The starting design is a nanobody (VHH) modelled against a glyoxalase/fosfomycin resistance/dioxygenase domain-containing protein from Naegleria. The structures are computed rather than measured, so read every change in binding as a prediction.

Target sequence: MRVSVAPYLFFDGNCEQVLKFYQTALGGDLRLQRYSNLPSTGDHHQVLPNDWNDKILHGSLFLPTNNNELLLMACDHREKGKVHGGYSLSVSVDDPEQGQHIFKALSEGGKVLMKYDKTFWARGYGMLEDQFGITWQVNCH

Starting design: QVQLVESGGGLVQAGGSLRLSCAASGFTYIIVYVAWYRQAPGKEREWVAAIVPLQDITKYADSVKGRFTISRDNAKNTVYLQMNSLKPEDTAVYYCYVWSGRDYWGQGTQVTVSA

Folding the sequences together gives this model.
């Protein structure tokens, strides 16, 4: 028996764009289930008939490791988690140059909150808010 | 092992009610979509009702809207379909469906509505 924790993020119709952005920045295996992929045979009825056929019912990003670790999950939500706050997502890496690359990628189109640089406790550390409003910390111990 | 086991089907007169149950077990991934589908003899399977838990959404096919109610009891890992004001046209095998990283189907339960 084991316990694991991963974030589940809500977006306002752009979940696929967000997850592809994170895949580019972090790497990994992106898995998407659209509302249109649900069973519907010979029937004109859909669970969400308005313009949501291509929206994301469920998406997940897995880091390719020995056990393909789940990094995060997300979906598109009608009422929307438009505002993100009170938390940040932490990325830990073993290589300060990898940390720099990830920090740069995630900060694209966003805001640098703390410049990625050496600190008294880390070979590289920075904080940012990405273009979608999600706050990140990148840490190389 | 993932299992979906339907129960509660049977024979009922038009205007009557039935409650279908789908007991779920063995899921280790998040349950994203839960639904009831039905298939009448010689017909294609059709969607009846669904819950999208994270969206807090329930939806119904036009043919059952106002008569059927889908619900769930998370403590019992069970999904229900309350069917009221039943019509002969509701006669079908009813299937529980769950999407949780992949699709899962129950075995089906027969509902027969006599005139």
């Amino acid at each position: 028996m084991r316990v694991s924790v991963a974030p589940y993020l809500f977006f306002d119709g752009n979940c696929e764009q967000v997850l592809k952005f994170y895949q580019t920045a972090l790497g990994g295996d992106l898995r998407l289930q659209r509302y249109s992929n649900l069973p519907s045979t010979g029937d004109h009825h859909q669970v969400l008939p308005n313009d949501w056929n291509d929206k994301i019912l469920h998406g997940s990003l897995f880091l390719p490791t020995n056990n393909n670790e789940l990094l995060l999950m997300a979906c598109d939500h009608r009422e929307k988690g438009k505002v993100h706050g009170g938390y940040s997502l932490s990325v830990s890496v073993d290589d300060p140059e990898q940390g720099q690359h990830i920090f740069k990628a995630l900060s694209e189109g966003g805001k640098v909150l703390m410049k990625y640089d050496k600190t008294f406790w880390a070979r590289g550390y920075g904080m940012l808010e990405d273009q979608f409003g999600i706050t990140w910390q990148v840490n190389c111990h | 092992q993932v299992q979906l086991v339907e129960s509660g089907g049977g024979l009922v007169q038009a205007g009557g009610s039935l409650r279908l149950s789908c007991a779920a077990s063995g899921f280790t991934y998040i349950i994203v979509y839960v639904a009831w589908y039905r298939q009448a003899p010689g017909k294609e399977r059709e969607w009846v009702a669904a819950i999208v838990p994270l969206q807090d959404i329930t939806k119904y096919a036009d043919s059952v809207k106002g008569r059927f109610t889908i619900s769930r009891d998370n403590a019992k890992n069970t999904v229900y379909l309350q069917m009221n004001s039943l019509k002969p046209e509701d006669t079908a095998v009813y299937y529980c469906y769950v999407w949780s990283g992949r699709d899962y189907w129950g075995q089906g339960t027969q509902v027969t509505v006599s005139a």

Numbering is sequential along each chain, with no antibody scheme applied. In the binder's CDR1 loop, Y29 hydrogen-bonds to target H58, I30 meets target Y8, V32 lies against target L57 and H58, and Y33 rests on target L38. In CDR2, L54 sits against target Y8 and F10 and makes a backbone hydrogen bond with target H77, while Q55 touches target Y35 and K59 reaches target V47. From CDR3, W99 contacts target Q33 and H58. This design is the first reference, meaning the best so far, on which each new design is built.

## Design 1

Q: What do Y29F, I30L and Y33G do together in the binder's CDR1?

A: Computed binding goes down sharply, and the mutations are dropped. Phenylalanine lacks the hydroxyl for bonding to target H58, leucine changes the branching beside target Y8, and glycine removes the ring that covered target L38. The binder can no longer be placed reliably, and no single mutation can be blamed.

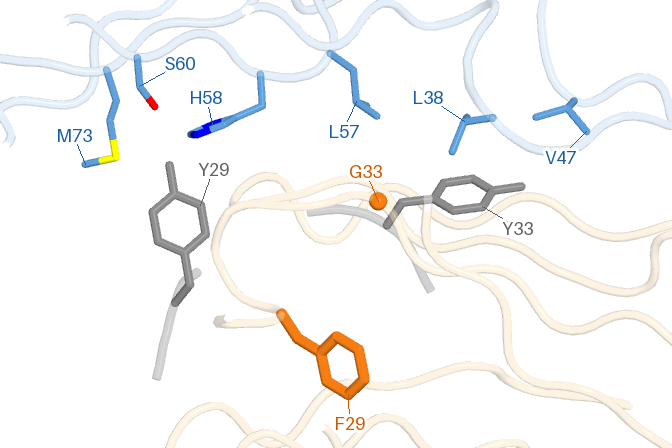
Y33G and Y29F near target L38, H58 and S60, with old side chains gray, new ones orange and target residues blue. Here and below, any dashes link polar atoms that lie close in one sampled model; the text counts only contacts that most of the models share.

## Design 2

Q: How does Y33P alone compare with the reference?

A: It badly underperforms in silico, with no dependable binding pose. Proline removes the aromatic surface that met target L38 and also restricts the backbone, either of which could explain the loss.

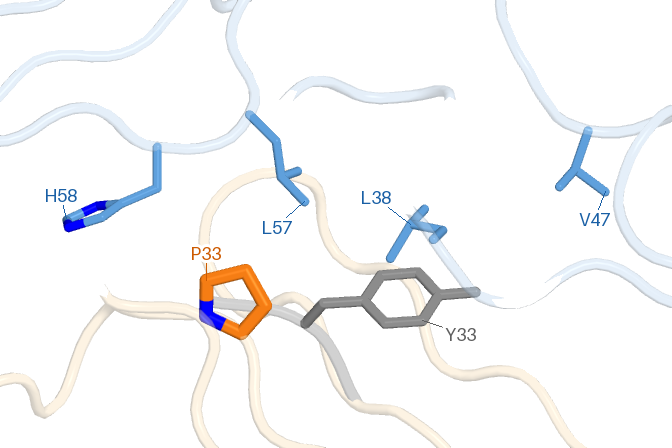
Y33P beside target L38, V47, L57 and H58.

## Design 3

Q: What follows from Y29N in CDR1?

A: Predicted binding is reduced, and the reference stands. Tyrosine both touched and hydrogen-bonded to target H58. Asparagine is polar too, but may be too short to do the same, though the pose is too uncertain to show this.

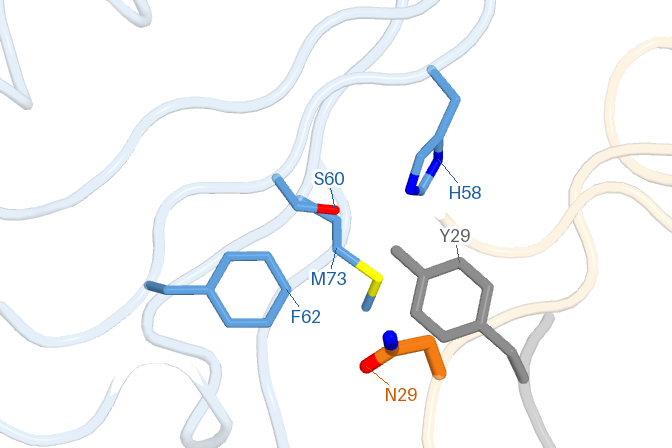
Y29N with target H58, S60, F62 and M73.

## Design 4

Q: What is the effect of G101N in CDR3?

A: Computed binding goes up, and this design becomes the reference. Neither glycine nor asparagine holds a steady contact with the target, so local contacts do not explain the gain. Binder Y29 newly reaches target L70, which suggests an indirect effect, perhaps through loop shape.

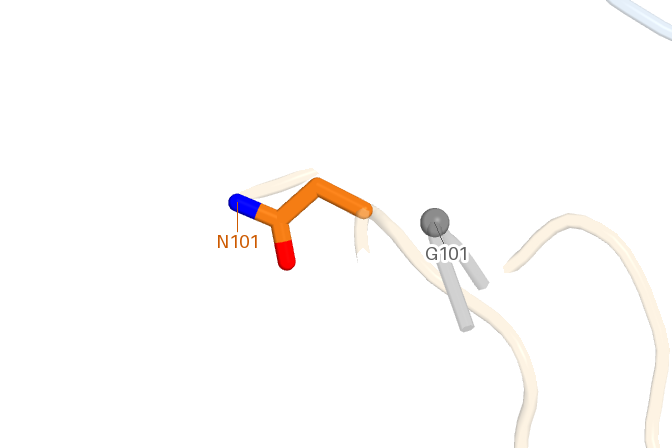
G101N, with no target residue near enough to be drawn.

## Design 5

Q: How does the binder fare with Y29E, I30V and L54W?

A: It underperforms in silico, so the reference is unchanged. Binder Y29 had hydrogen-bonded to target H58 and S60 while lying against target H58, F62, L70 and M73. Glutamate trades all this for a salt bridge with target R31. Binder V30 meets target H58 and M73 instead of Y8, and binder W54 keeps target Y8 but loses F10 and the H77 bond. The charge pair apparently cannot offset the combined losses.

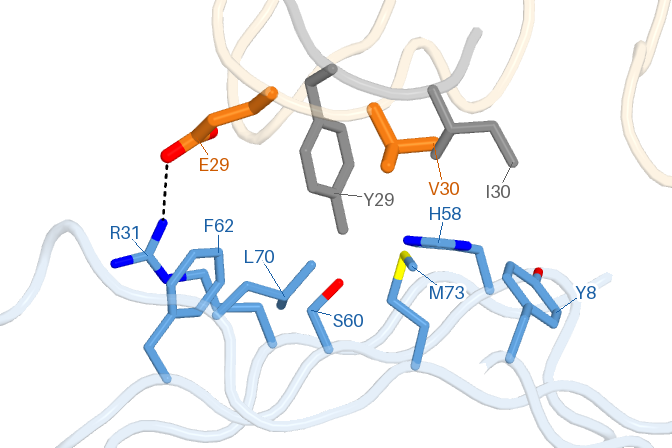
Y29E and I30V among target Y8, R31, H58, F62 and M73.

## Design 6

Q: What happens with Y33A in CDR1?

A: Predicted binding is greatly reduced. Tyrosine covered target L38 and P39, whereas alanine's methyl group only grazes L38. The binder shifts, gaining some contacts, but its Y29 leaves target L70 and M73 and its framework W47 leaves target T41. A large ring at position 33 seems to help seat the whole nanobody.

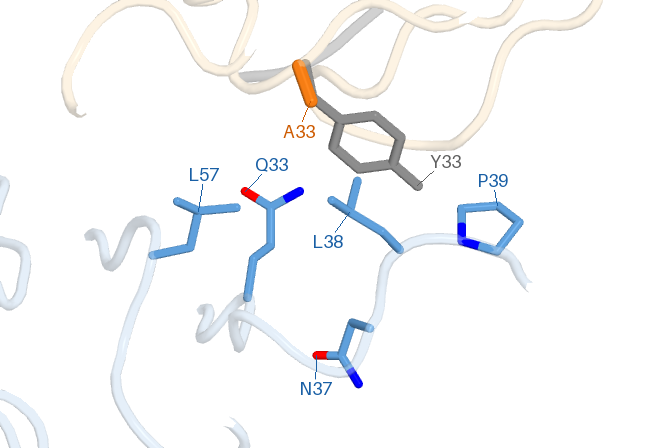
Y33A next to target Q33, L38 and P39.

## Design 7

Q: How does I30S in CDR1 affect the prediction?

A: Computed binding goes down steeply, and the binder's placement becomes uncertain. Isoleucine offered a hydrophobic surface to the ring of target Y8, which small, polar serine probably cannot replace.

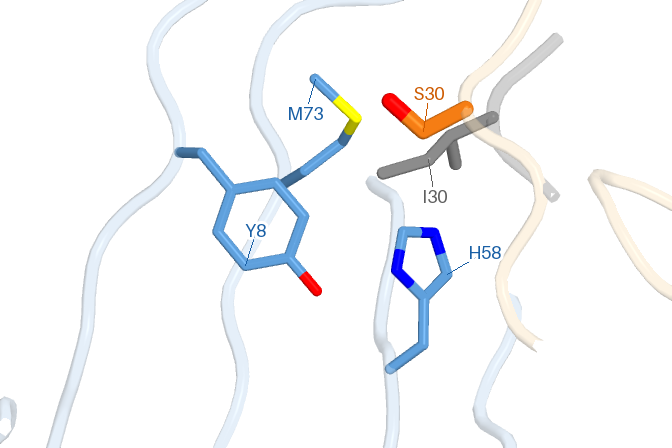
I30S with target Y8, H58 and M73.

## Design 8

Q: What comes of combining V32Y in CDR1 with L54R and I57F in CDR2?

A: The design underperforms in silico by a wide margin. Binder V32 had rested on target L57 and H58, binder L54 on target Y8 and F10, and binder I57 on target Y35. Larger rings and a new charge may crowd these snug contacts, but no reliable pose emerges and the three effects cannot be separated.

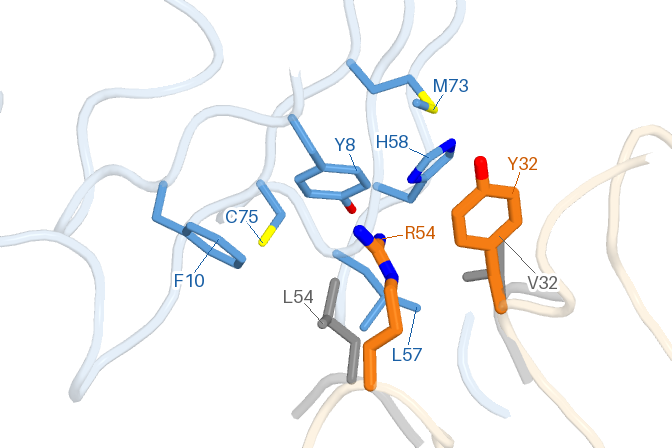
L54R and V32Y laid onto the reference's pose, near target Y8, F10, L57 and H58.

## Design 9

Q: What does L54G do on its own?

A: Predicted binding is strongly reduced, with no trustworthy pose. Glycine leaves nothing to fill the space against target Y8 and F10 and may also loosen CDR2. This points to leucine as a hydrophobic anchor.

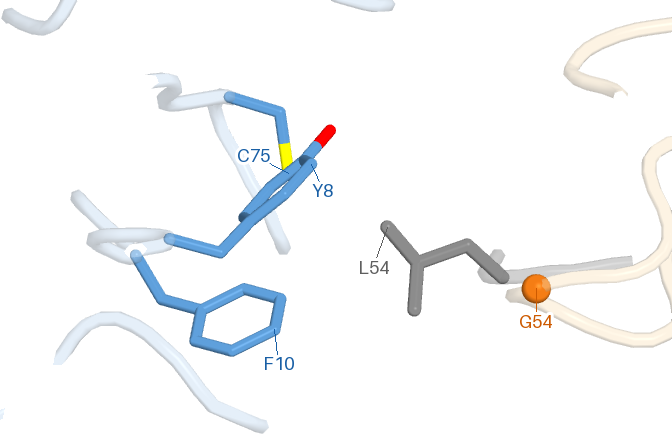
L54G laid onto the reference's pose, beside target Y8, F10 and C75.

## Design 10

Q: Where does W99F in CDR3 leave the design?

A: Predicted binding is essentially unchanged, and the reference keeps W99. Tryptophan both touched and hydrogen-bonded to target Q33, while phenylalanine only touches it. That hydrogen bond therefore appears to contribute little.

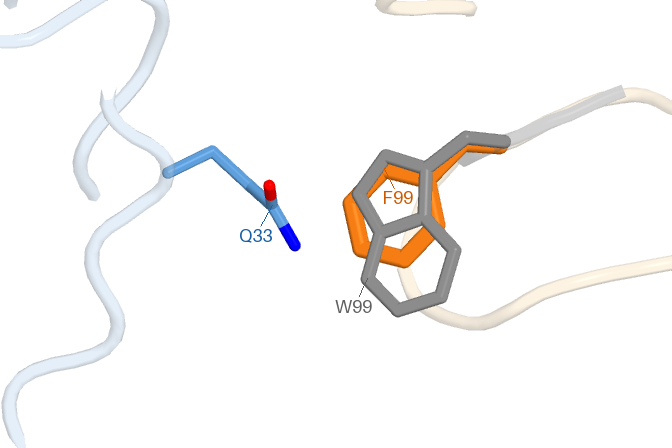
W99F beside target Q33.

## Design 11

Q: What is the result of Y33W in CDR1?

A: This design outperforms the reference in silico and replaces it, carrying Y33W forward with G101N. Tryptophan preserves the contacts with target L38 and P39 and adds a hydrogen bond to target Q33. Binder V52 also settles against target L57. The indole plausibly suits this spot because it combines a broad nonpolar face with a hydrogen-bond donor.

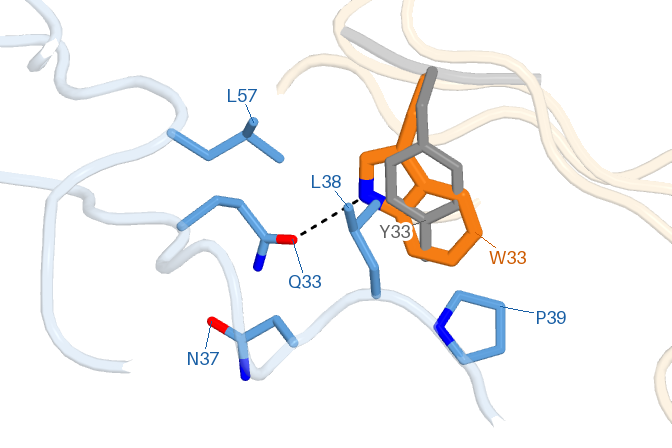
Y33W among target Q33, L38, P39 and L57.

## Design 12

Q: How does L54F in CDR2 compare?

A: Computed binding goes down, so leucine stays. Leucine spanned target Y8 and F10, but phenylalanine meets only Y8, as tryptophan did earlier. A new hydrogen bond from binder Q55 to target Y35 does not make up the difference. Shape seems to matter here as well as hydrophobicity.

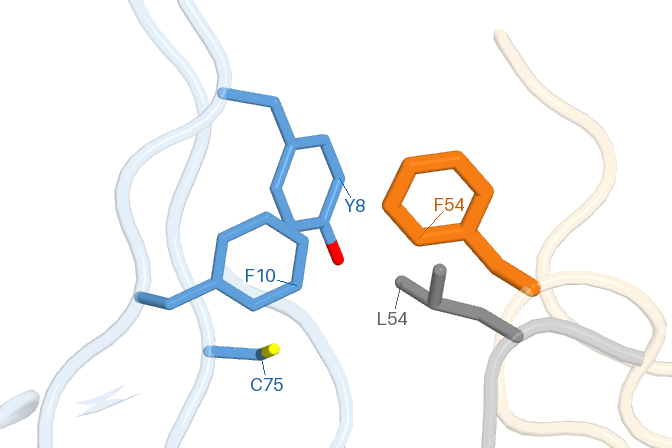
L54F near target Y8, F10 and C75.

## Design 13

Q: What does Q55I change in CDR2?

A: Predicted binding is reduced. Glutamine lay against target Y35 and L57 and hydrogen-bonded to the latter's backbone. Isoleucine touches target Y35 and H77 but has no polar group for that bond, and binder I57 also loses target Y35. The amide probably helps position this part of the loop.

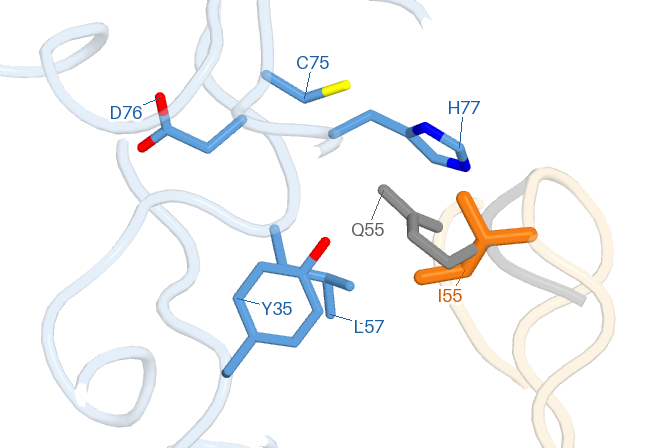
Q55I with target Y35, L57 and H77.

## Design 14

Q: What happens when Y29F is made alone?

A: The design underperforms in silico. In the current reference, binder Y29 contacts target F62 and L70. Phenylalanine retains only F62, which binder N101 now touches too. A polar group on the ring may help, although the tyrosine shows no hydrogen bond to the target in this reference.

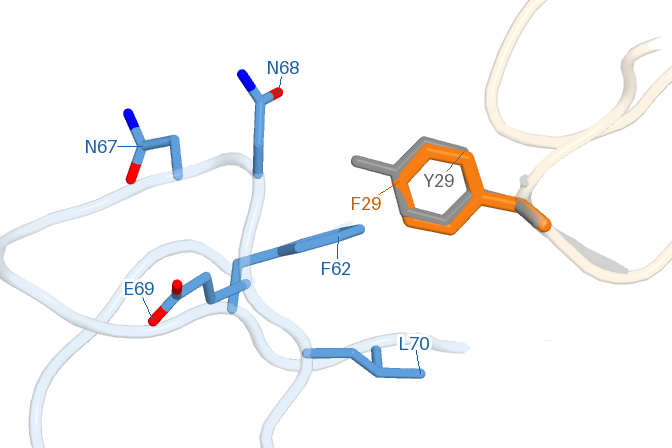
Y29F near target F62, N67 and L70.

## Design 15

Q: How does the binder respond to K59Y in CDR2?

A: Computed binding goes far down. Lysine lay along target L38 and hydrogen-bonded to the backbone of target P39. Tyrosine keeps the bond but leans on P39 instead. Binder L54 loses target F10, and binder Q55 exchanges its packing against target Y35 and its bond to the target L57 backbone for a hydrogen bond to Y35. The rigid ring may displace CDR2 where flexible lysine fits.

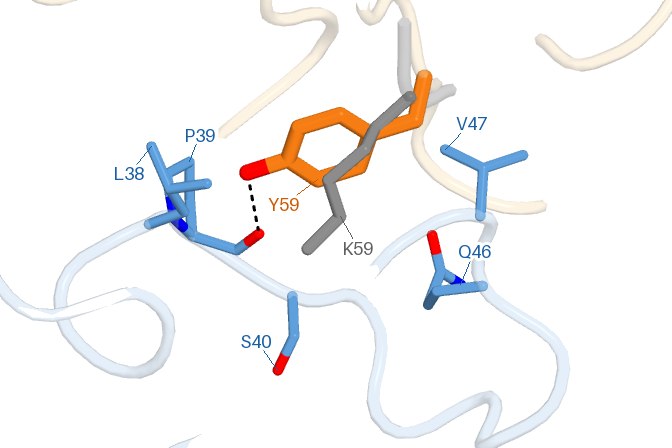
K59Y beside target L38, P39, S40 and V47.

## Design 16

Q: What is the outcome of L54T?

A: Predicted binding is reduced, and the reference holds. Shorter and more polar than leucine, threonine lets go of target Y8 and F10. Binder Q55 gains a hydrogen bond to target Y35 but loses target L57, and binder I57 leaves target Y35. Binder D62 also comes near target D43, where the two negative charges may repel.

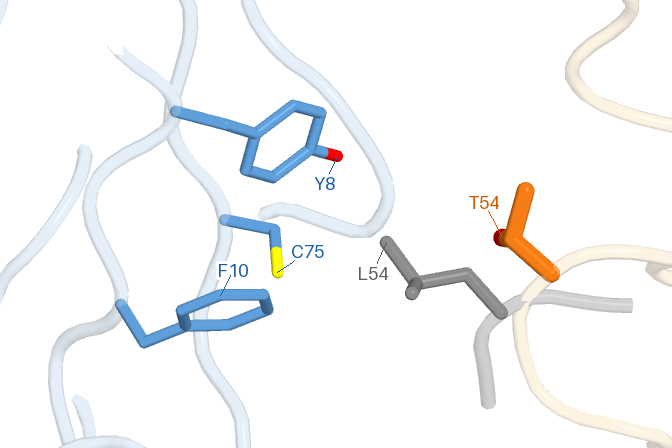
L54T with target Y8, F10 and C75.

## Design 17

Q: What do Y29H in CDR1 and N101I and R102G in CDR3 do together?

A: Predicted binding is improved, and all three mutations are kept. Histidine stays against target F62 but gives up target L70. Binder N101 only brushed target R31, whereas isoleucine brings a hydrophobic surface to target F62. Binder position 102 has no steady target contact before or after. Shared packing around F62 is a plausible reason for the gain, but no mutation is tested alone.

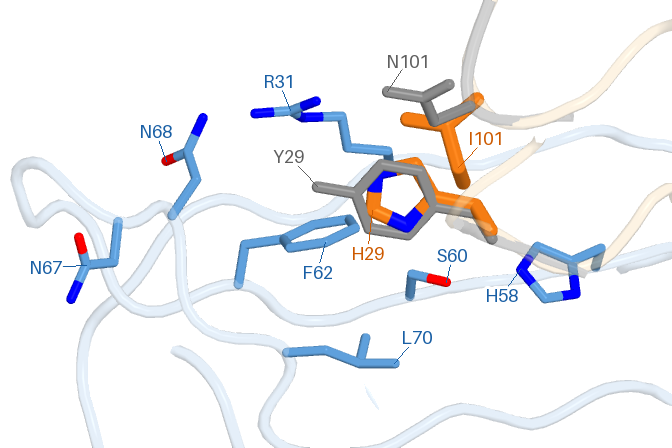
Y29H and N101I among target R31, H58, F62 and L70.

## The resulting nanobody

Design 17 is the best overall and far outperforms the starting design in silico. Relative to the start, it carries Y29H, Y33W, G101I and R102G.

Final sequence: QVQLVESGGGLVQAGGSLRLSCAASGFTHIIVWVAWYRQAPGKEREWVAAIVPLQDITKYADSVKGRFTISRDNAKNTVYLQMNSLKPEDTAVYYCYVWSIGDYWGQGTQVTVSA

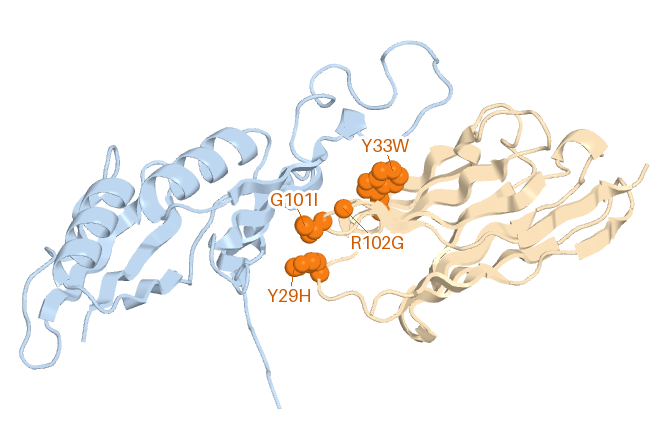
The whole final complex, with the target pale blue, the binder pale orange and side chains that differ from the start as orange spheres.

## What this target wants

The predictions favor a large aromatic residue at binder position 33, preferably tryptophan, covering target L38 and P39 and bonding to target Q33. At binder position 54 they favor leucine, the only residue tried there that is seen to span target Y8 and F10. Binder Q55 and K59 supply flexible side chains with polar tips that reach the target backbone at L57 and P39, and binder position 30 does best with its hydrophobic isoleucine.

Binder H29 and I101 share target F62, a pairing supported only in combination with R102G. Binder position 99 accepts either tryptophan or phenylalanine. Binder V32, W47, A50, V52 and I57 complete the nonpolar surface, though none is tested alone.

On the binder, the predictions argue against alanine or proline at 33, serine at 30, smaller or aromatic replacements at 54, isoleucine at 55, tyrosine at 59, and asparagine or phenylalanine at 29.